The target is a hemerythrin-like domain-containing protein from Endozoicomonas montiporae.

Target sequence: MDNALYIVWDEDEATGIPVIDEQYRSMVSMINTLYYFIGQDRGDEFLKPVMKMVEQFALLHFATQEEMMLQTGYEQLDEHRKMHQTLLENARQILYEQATPEGAIRALRFLSQWWRKHMNGEDKKFVEHCRKHGEFINAWNAV

Starting minibinder: MDLAEVFERLEELLEEFEERRENGDDDDGEFEDILLDDMDDFMRQVRRLLKHLERAKRRYRRGRGRRRRQ

Modelled complex:
């Protein structure tokens, strides 16, 4: 089966929290951009620009989720922070090393694996917690 | 974690990619077009989130009503 995208965003996987879903779509877009240029034999050229975006976006995502977790008393905040730090450490290592075509493929696999584990595991638990705090989450959505 | 620093670094990346787009000899400009469109949407998300987080922090601090220094 021919697939033009590495990760296909499925609306059934949306959390229903607009701020989080928007951030998820942005991460998927960056991963698919790297995949596209790997397919063009330009993965080494675009690995570091994409990873710079991924690092900054990850910090934004961390700040969003961790603040929500603090304000709602989510008990697994520290565990979630560790998952976020793993992404940051790996992204920074990739940025430190020389960009190669093989390195771009490894980065793509790392990002995809991290993304799937984060979204389908720990974030689903957090989303269920947020449903029990609907008034708070609505205030976040109202800006 | 400093969201203002994140924003500044994203602006620097945006300017770098705009310069590449304007100065490129490559007539397809494909990388720059894809990434610049994503960055415009992303920068709007960052600006909006920064405003929301600052408002949320002010609400929390007003509830405590304290100054720590001076």

All structures and binding effects here are model predictions, and experiments might show something different.

## Mutant 1

Q: What happens on changing the binder's aspartate 38 to asparagine and alanine 56 to valine?

A: The calculation favors the pair, and this mutant becomes the parent sequence. In the binder's second helix, Asp38 only grazes the target's Ser29 and Thr33, whereas Asn38 hydrogen-bonds to both and rests against Met30. An amide can donate as well as accept hydrogen bonds, which plausibly suits these hydroxyls. Val56 stays marginal, near the target's Glu67 and Gln71, though neither edit is tested alone.

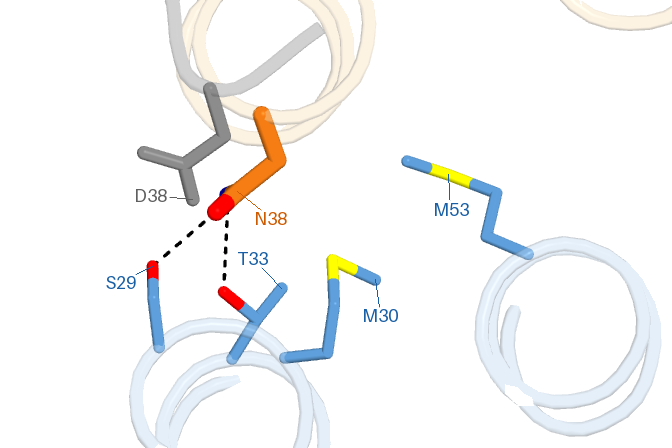
Aspartate 38 to asparagine, with the old side chain gray, the new one orange, and the target's Ser29, Met30, Thr33 and Met53 blue. Throughout, dashed lines are the polar contacts of just the one model drawn; the text goes by what most predictions agree on, which may be fewer bonds.

## Mutant 2

Q: How does the binder fare with methionine 1 to isoleucine, leucine 3 to asparagine and phenylalanine 17 to leucine?

A: This mutant is disfavored and dropped. In the parent sequence, Met1 and Leu3 together cover the target's Leu59, Leu60 and Ala63, while Phe17, further along the first helix, meets Pro49 and Met53. The mutant cannot be placed reliably, so any cost of weakening these nonpolar contacts is conjecture.

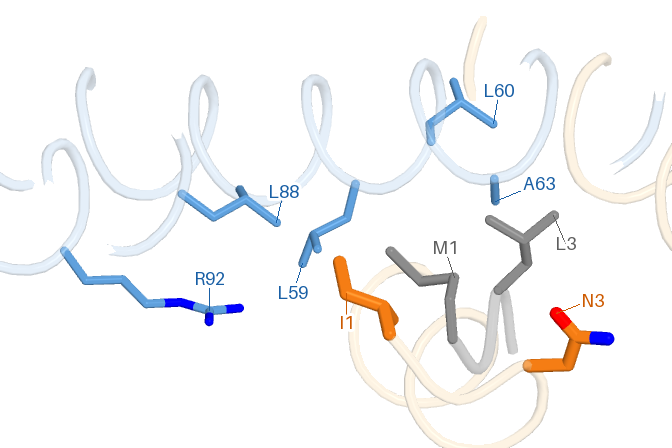
Methionine 1 to isoleucine and leucine 3 to asparagine, overlaid on the earlier pose near the target's Leu59, Leu60 and Ala63.

## Mutant 3

Q: What about isoleucine 34 to phenylalanine, phenylalanine 42 to isoleucine, histidine 52 to aspartate and tyrosine 60 to phenylalanine, all in the binder's second helix?

A: The calculation strongly disfavors them, and the parent sequence stands. There, Ile34 touches the target's Thr33 and Tyr36, Phe42 its Ser26, Met30, Met53 and Phe57, His52 its Trp140 and Val143, and Tyr60 its Phe136. No trustworthy pose emerges for the mutant. Aspartate may sit poorly against nonpolar Trp140 and Val143, but no edit can be singled out.

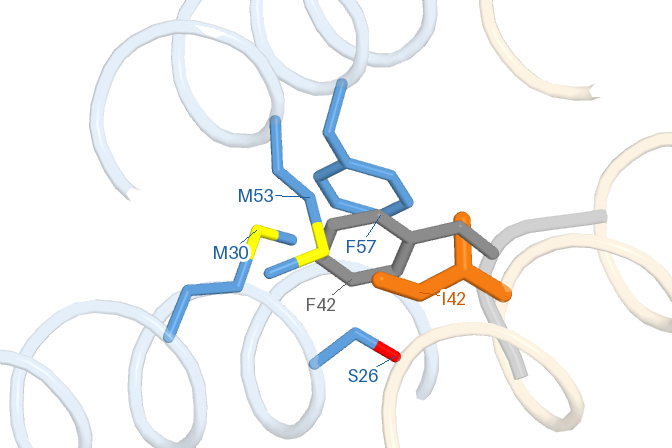
Phenylalanine 42 to isoleucine, with the target's Ser26, Met30, Met53 and Phe57.

## Mutant 4

Q: What does changing the binder's aspartate 28 to threonine do?

A: It is favored and carried forward. Asp28, in the second helix, forms a salt bridge with the target's Arg42 but also lies near the negatively charged Glu45. Neutral Thr28 hydrogen-bonds to Arg42, so relief from repulsion probably outweighs the lost salt bridge.

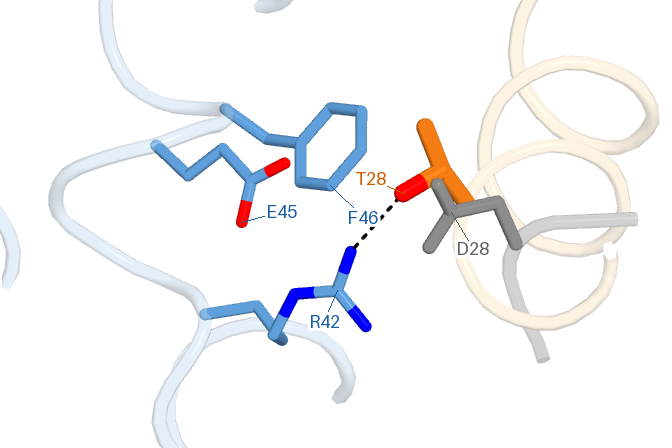
Aspartate 28 to threonine, with the target's Arg42, Glu45 and Phe46.

## Mutant 5

Q: What follows from changing the binder's glutamine 45 to alanine?

A: The edit is heavily disfavored and discarded. Gln45, midway along the second helix, lies against the target's Glu22 and hydrogen-bonds to Ser26. Alanine cannot make that bond and hardly reaches Glu22. The binder also shifts, rearranging its first-helix contacts, which suggests that the glutamine helps set the pose.

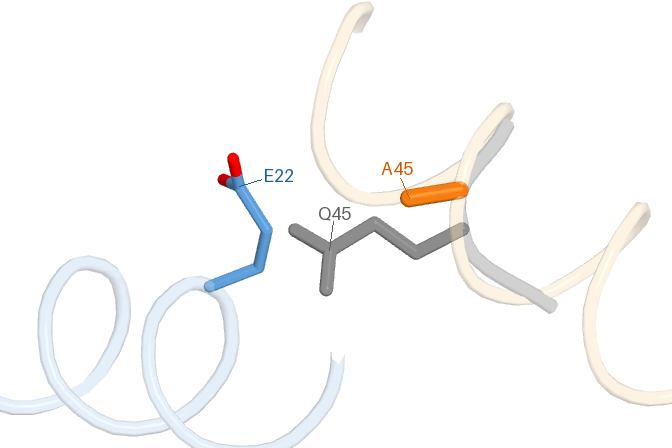
Glutamine 45 to alanine beside the target's Glu22, with the old binder overlaid on the new pose.

## Mutant 6

Q: How do glutamate 32 to tyrosine, arginine 55 to tyrosine and arginine 68 to phenylalanine affect the binder?

A: Together they are favored, giving a new parent sequence. Tyr32, in the second helix, meets the target's Phe46 as Glu32 does, and a ring may be the better partner for it. Binder positions 55 and 68 make no lasting target contact before or after, so the contacts explain little of the gain.

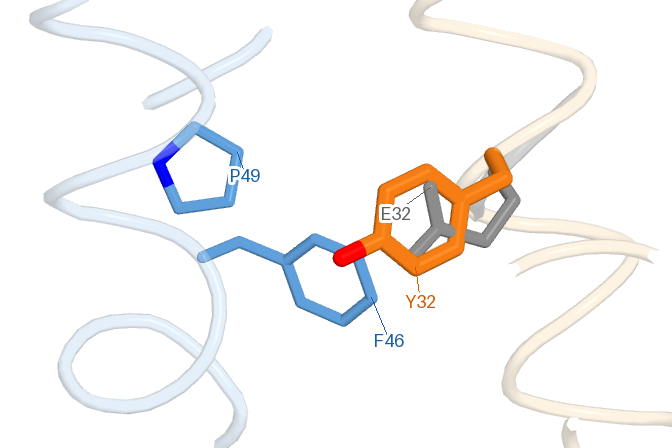
Glutamate 32 to tyrosine, with the target's Phe46 and Pro49.

## Mutant 7

Q: What comes of the binder edits leucine 3 to methionine, phenylalanine 17 to tyrosine and histidine 52 to methionine?

A: The calculation shows no real preference, so the parent sequence stays. Each new residue keeps the old contacts and extends them: Met3 reaches the target's Leu59, Tyr17 hydrogen-bonds to the backbone of Pro49, and Met52 reaches Ala139. The binder's Phe31 meanwhile loses the target's Tyr36, Gln40 and Arg42, which may offset those additions.

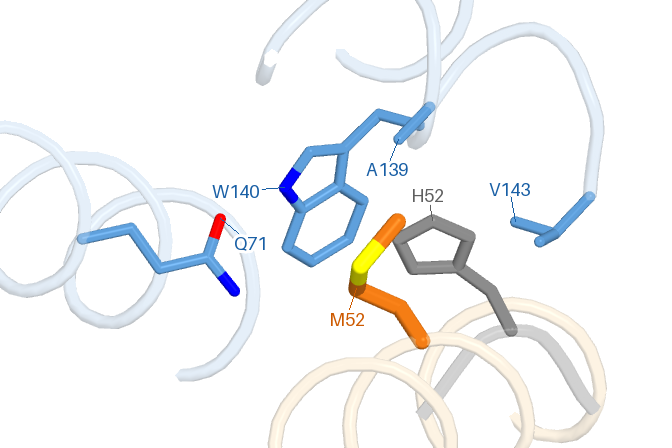
Histidine 52 to methionine, with the target's Gln71, Ala139, Trp140 and Val143.

## Mutant 8

Q: How does arginine 9 to asparagine fare in the binder's first helix?

A: It is neither favored nor disfavored, and is not kept. Both residues lie against the target's Gln56, and Asn9 adds a hydrogen bond to it. Such a bond may do little more than replace one with water.

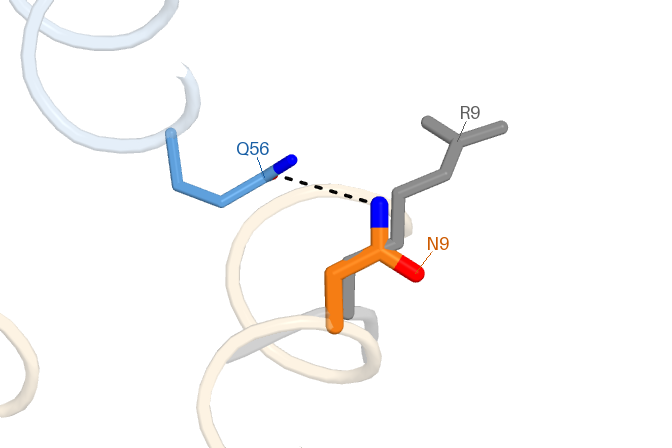
Arginine 9 to asparagine, with the target's Gln56.

## Mutant 9

Q: What if the binder takes valine 6 to tyrosine, phenylalanine 31 to glutamine, tyrosine 32 to isoleucine and isoleucine 34 to serine?

A: This set is disfavored by a wide margin and dropped. Phe31 spans the target's Tyr36, Phe37, Gln40, Arg42 and Phe46, while Gln31 retains only Tyr36 and Phe37. Ser34 gives up isoleucine's contacts with those same two rings. Ile32 still meets the target's Phe46, Tyr6 gains a hydrogen bond to its Gln56 backbone, and the pose moves. Stripping nonpolar cover from the aromatic patch is a likely cause, though not an isolated one.

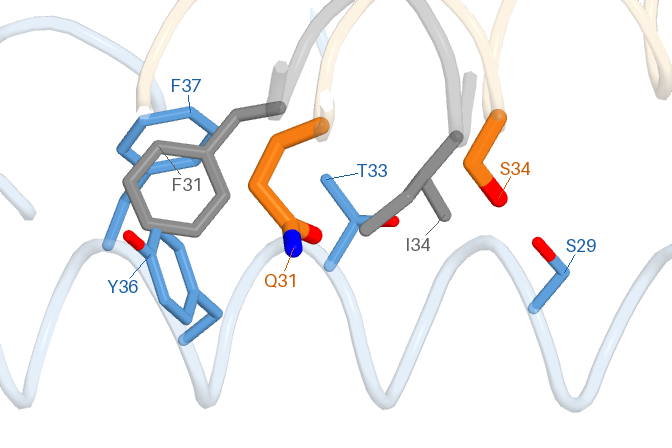
Phenylalanine 31 to glutamine and isoleucine 34 to serine near the target's Ser29, Thr33, Tyr36 and Phe37, with the old binder overlaid on the new pose.

## Mutant 10

Q: What is the effect of the binder edits leucine 3 to methionine and arginine 48 to glutamine?

A: The calculation rates this mutant about level with the parent sequence, which is retained. Met3 covers the target's Leu60 and Ala63 just as leucine does. Gln48 loses arginine's salt bridge to the target's Glu22 and most of its contact with Val143, so those interactions appear dispensable here.

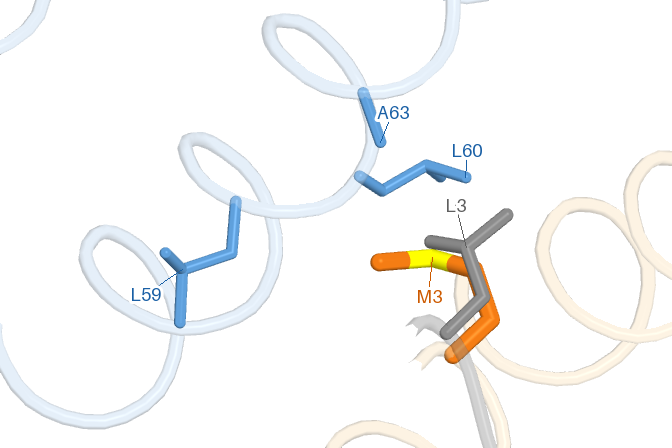
Leucine 3 to methionine, with the target's Leu59, Leu60 and Ala63.

## Mutant 11

Q: How does the binder respond to leucine 10 to valine, aspartate 40 to arginine, phenylalanine 42 to isoleucine and histidine 52 to methionine?

A: The calculation favors this mutant, which becomes the parent sequence. Val10 keeps the contact with the target's Gln56, and position 40 stays clear of the target. Ile42 retains the target's Phe57 but not Gln56 or Leu60. Met52 adds Ala139 to Trp140 and Val143, a nonpolar patch that plausibly suits methionine. Credit cannot be assigned, since Met52 also appears in neutral mutant 7 and Ile42 in strongly disfavored mutant 3.

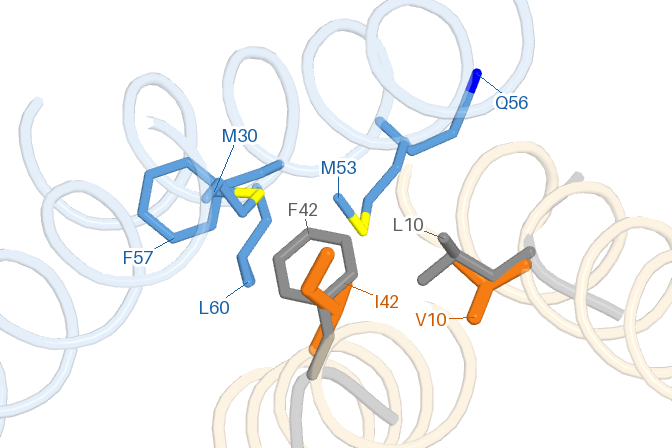
Phenylalanine 42 to isoleucine and leucine 10 to valine, with the target's Met30, Met53, Gln56, Phe57 and Leu60.

## Mutant 12

Q: What results from pairing the binder's arginine 9 to asparagine with methionine 39 to leucine?

A: The calculation is indifferent, and neither edit is kept. Asn9 again adds a hydrogen bond to the target's Gln56 without evident benefit. Leu39, in the second helix, replaces methionine against the target's Met53, suggesting that either nonpolar side chain serves.

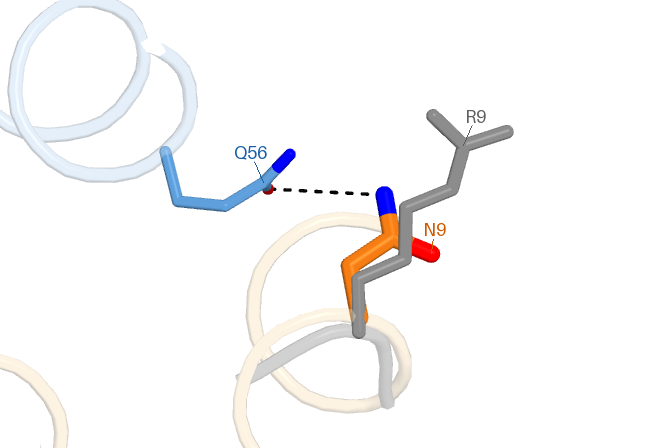
Arginine 9 to asparagine, with the target's Gln56.

## Mutant 13

Q: Where do methionine 1 to isoleucine, phenylalanine 17 to leucine and phenylalanine 68 to histidine leave the binder?

A: They are disfavored, leaving the parent sequence in place. Ile1 broadens its contact from the target's Ala63 to Leu59 and Phe62, but Leu17 only brushes Pro49. In the binder's tail, Phe68 lies against the target's Glu135 and Phe136 in the current parent sequence, and His68 makes no lasting contact. Either loss could contribute.

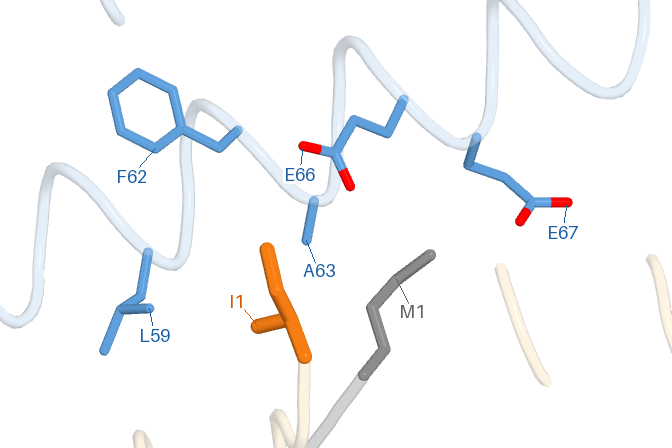
Methionine 1 to isoleucine, with the target's Leu59, Phe62, Ala63, Glu66 and Glu67.

## Mutant 14

Q: What happens to the binder with valine 6 to methionine, phenylalanine 17 to tyrosine, aspartate 41 to threonine and glutamine 45 to threonine?

A: The calculation disfavors the combination, and it is set aside. Met6 and Tyr17 gain contacts, and Thr41 removes a negative charge near the target's Glu22. However, Asp41 and Gln45 both hydrogen-bond to the target's Ser26, and neither threonine does. Thr45 bonds to Gln23 instead, and the pose shifts. As with Ala45, losing the link to Ser26 may be the cost.

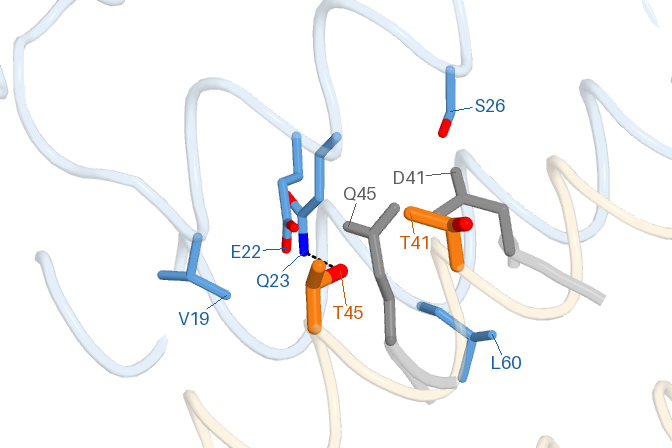
Glutamine 45 to threonine and aspartate 41 to threonine, with the target's Val19, Glu22, Gln23, Ser26 and Leu60.

## Mutant 15

Q: What do leucine 13 to phenylalanine, glutamate 16 to glutamine, phenylalanine 31 to tyrosine and glutamine 70 to leucine do for the binder?

A: This mutant is disfavored and not adopted. Phe13 adds the target's Gln56 to Lys52, and Tyr31 keeps phenylalanine's contacts while hydrogen-bonding to Gln40. Position 16 still only skims the target's Lys52, and position 70 stays clear. Second-helix contacts are reshuffled, but nothing clearly explains the decline.

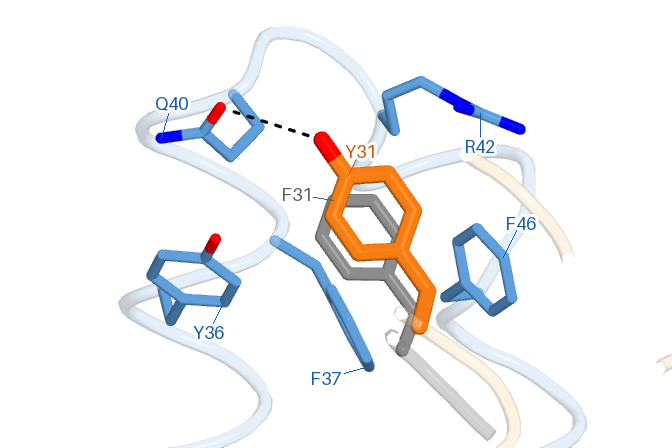
Phenylalanine 31 to tyrosine, with the target's Tyr36, Phe37, Gln40, Arg42 and Phe46.

## Mutant 16

Q: How does the binder's phenylalanine 17 to leucine fare alone?

A: It is disfavored and dropped. Phe17 rests on the target's Pro49, which Leu17 scarcely reaches. Aromatic faces pack well against proline rings, which probably explains the difference. This edit may therefore also contribute to the outcomes of mutants 2 and 13.

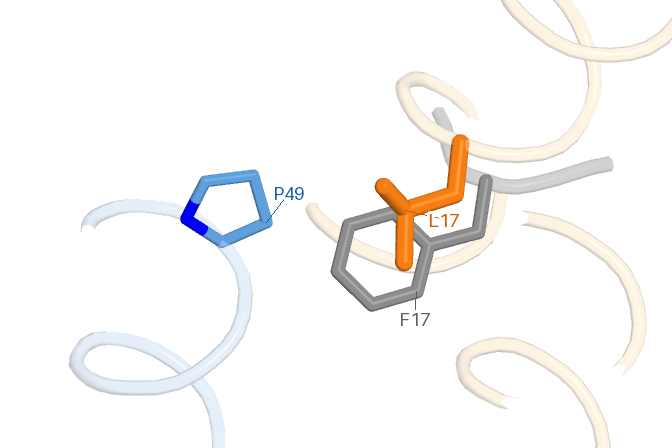
Phenylalanine 17 to leucine, with the target's Pro49.

## Mutant 17

Q: How does the binder's phenylalanine 17 to tyrosine fare alone?

A: The calculation finds little to choose between them, so phenylalanine stays. Tyr17 preserves the contact with the target's Pro49 and adds a hydrogen bond to its backbone. The ring seems to matter more than the hydroxyl.

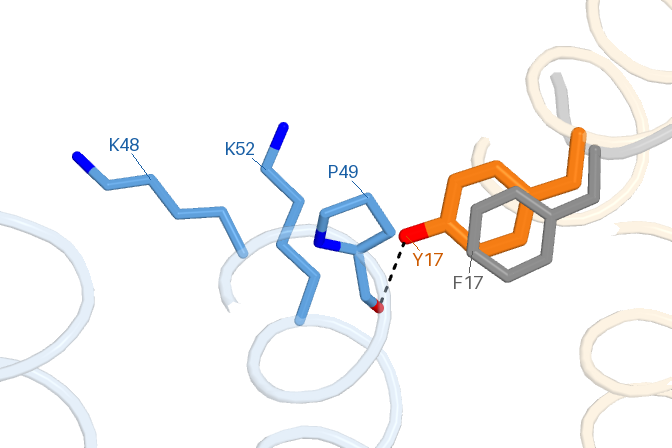
Phenylalanine 17 to tyrosine, with the target's Lys48, Pro49 and Lys52.

## What the predictions favor

The best design is mutant 11, which also carries the edits of mutants 1, 4 and 6. The calculation strongly favors it over the start and models its interface confidently.

Final sequence: MDLAEVFERVEELLEEFEERRENGDDDTGEFYDILLDNMRDIMRQVRRLLKMLEYVKRRYRRGRGRRFRQ

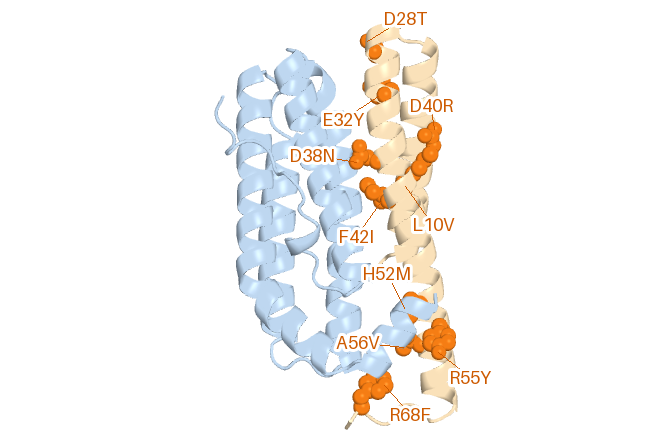
The final complex, with the target pale blue, the binder pale orange and side chains that differ from the start as orange spheres.

Single edits give the clearest guidance. The predictions favor glutamine at binder position 45, bonded to the target's Ser26, an aromatic ring at 17 against Pro49, and neutral threonine at 28, where the target's Arg42 and Glu45 lie close together.

Combined edits and modelled contacts support the rest less directly. The binder's second helix carries most of the interface, with Asn38 bonded to the target's Ser29 and Thr33. Phe31, Tyr32, Ile34 and Leu35 supply nonpolar cover for the target's Tyr36, Phe37 and Phe46. Nonpolar side chains at binder positions 39, 42, 46 and 49 follow the target's Met53, Phe57 and Leu60, and Met52 meets its Ala139, Trp140 and Val143.

The predictions argue against shortening the binder's Gln45, removing the ring at 17 or keeping an acid at 28, and more tentatively against polar residues at 31 and 34. Extra hydrogen bonds from positions 9 and 17 bring no predicted gain in binding.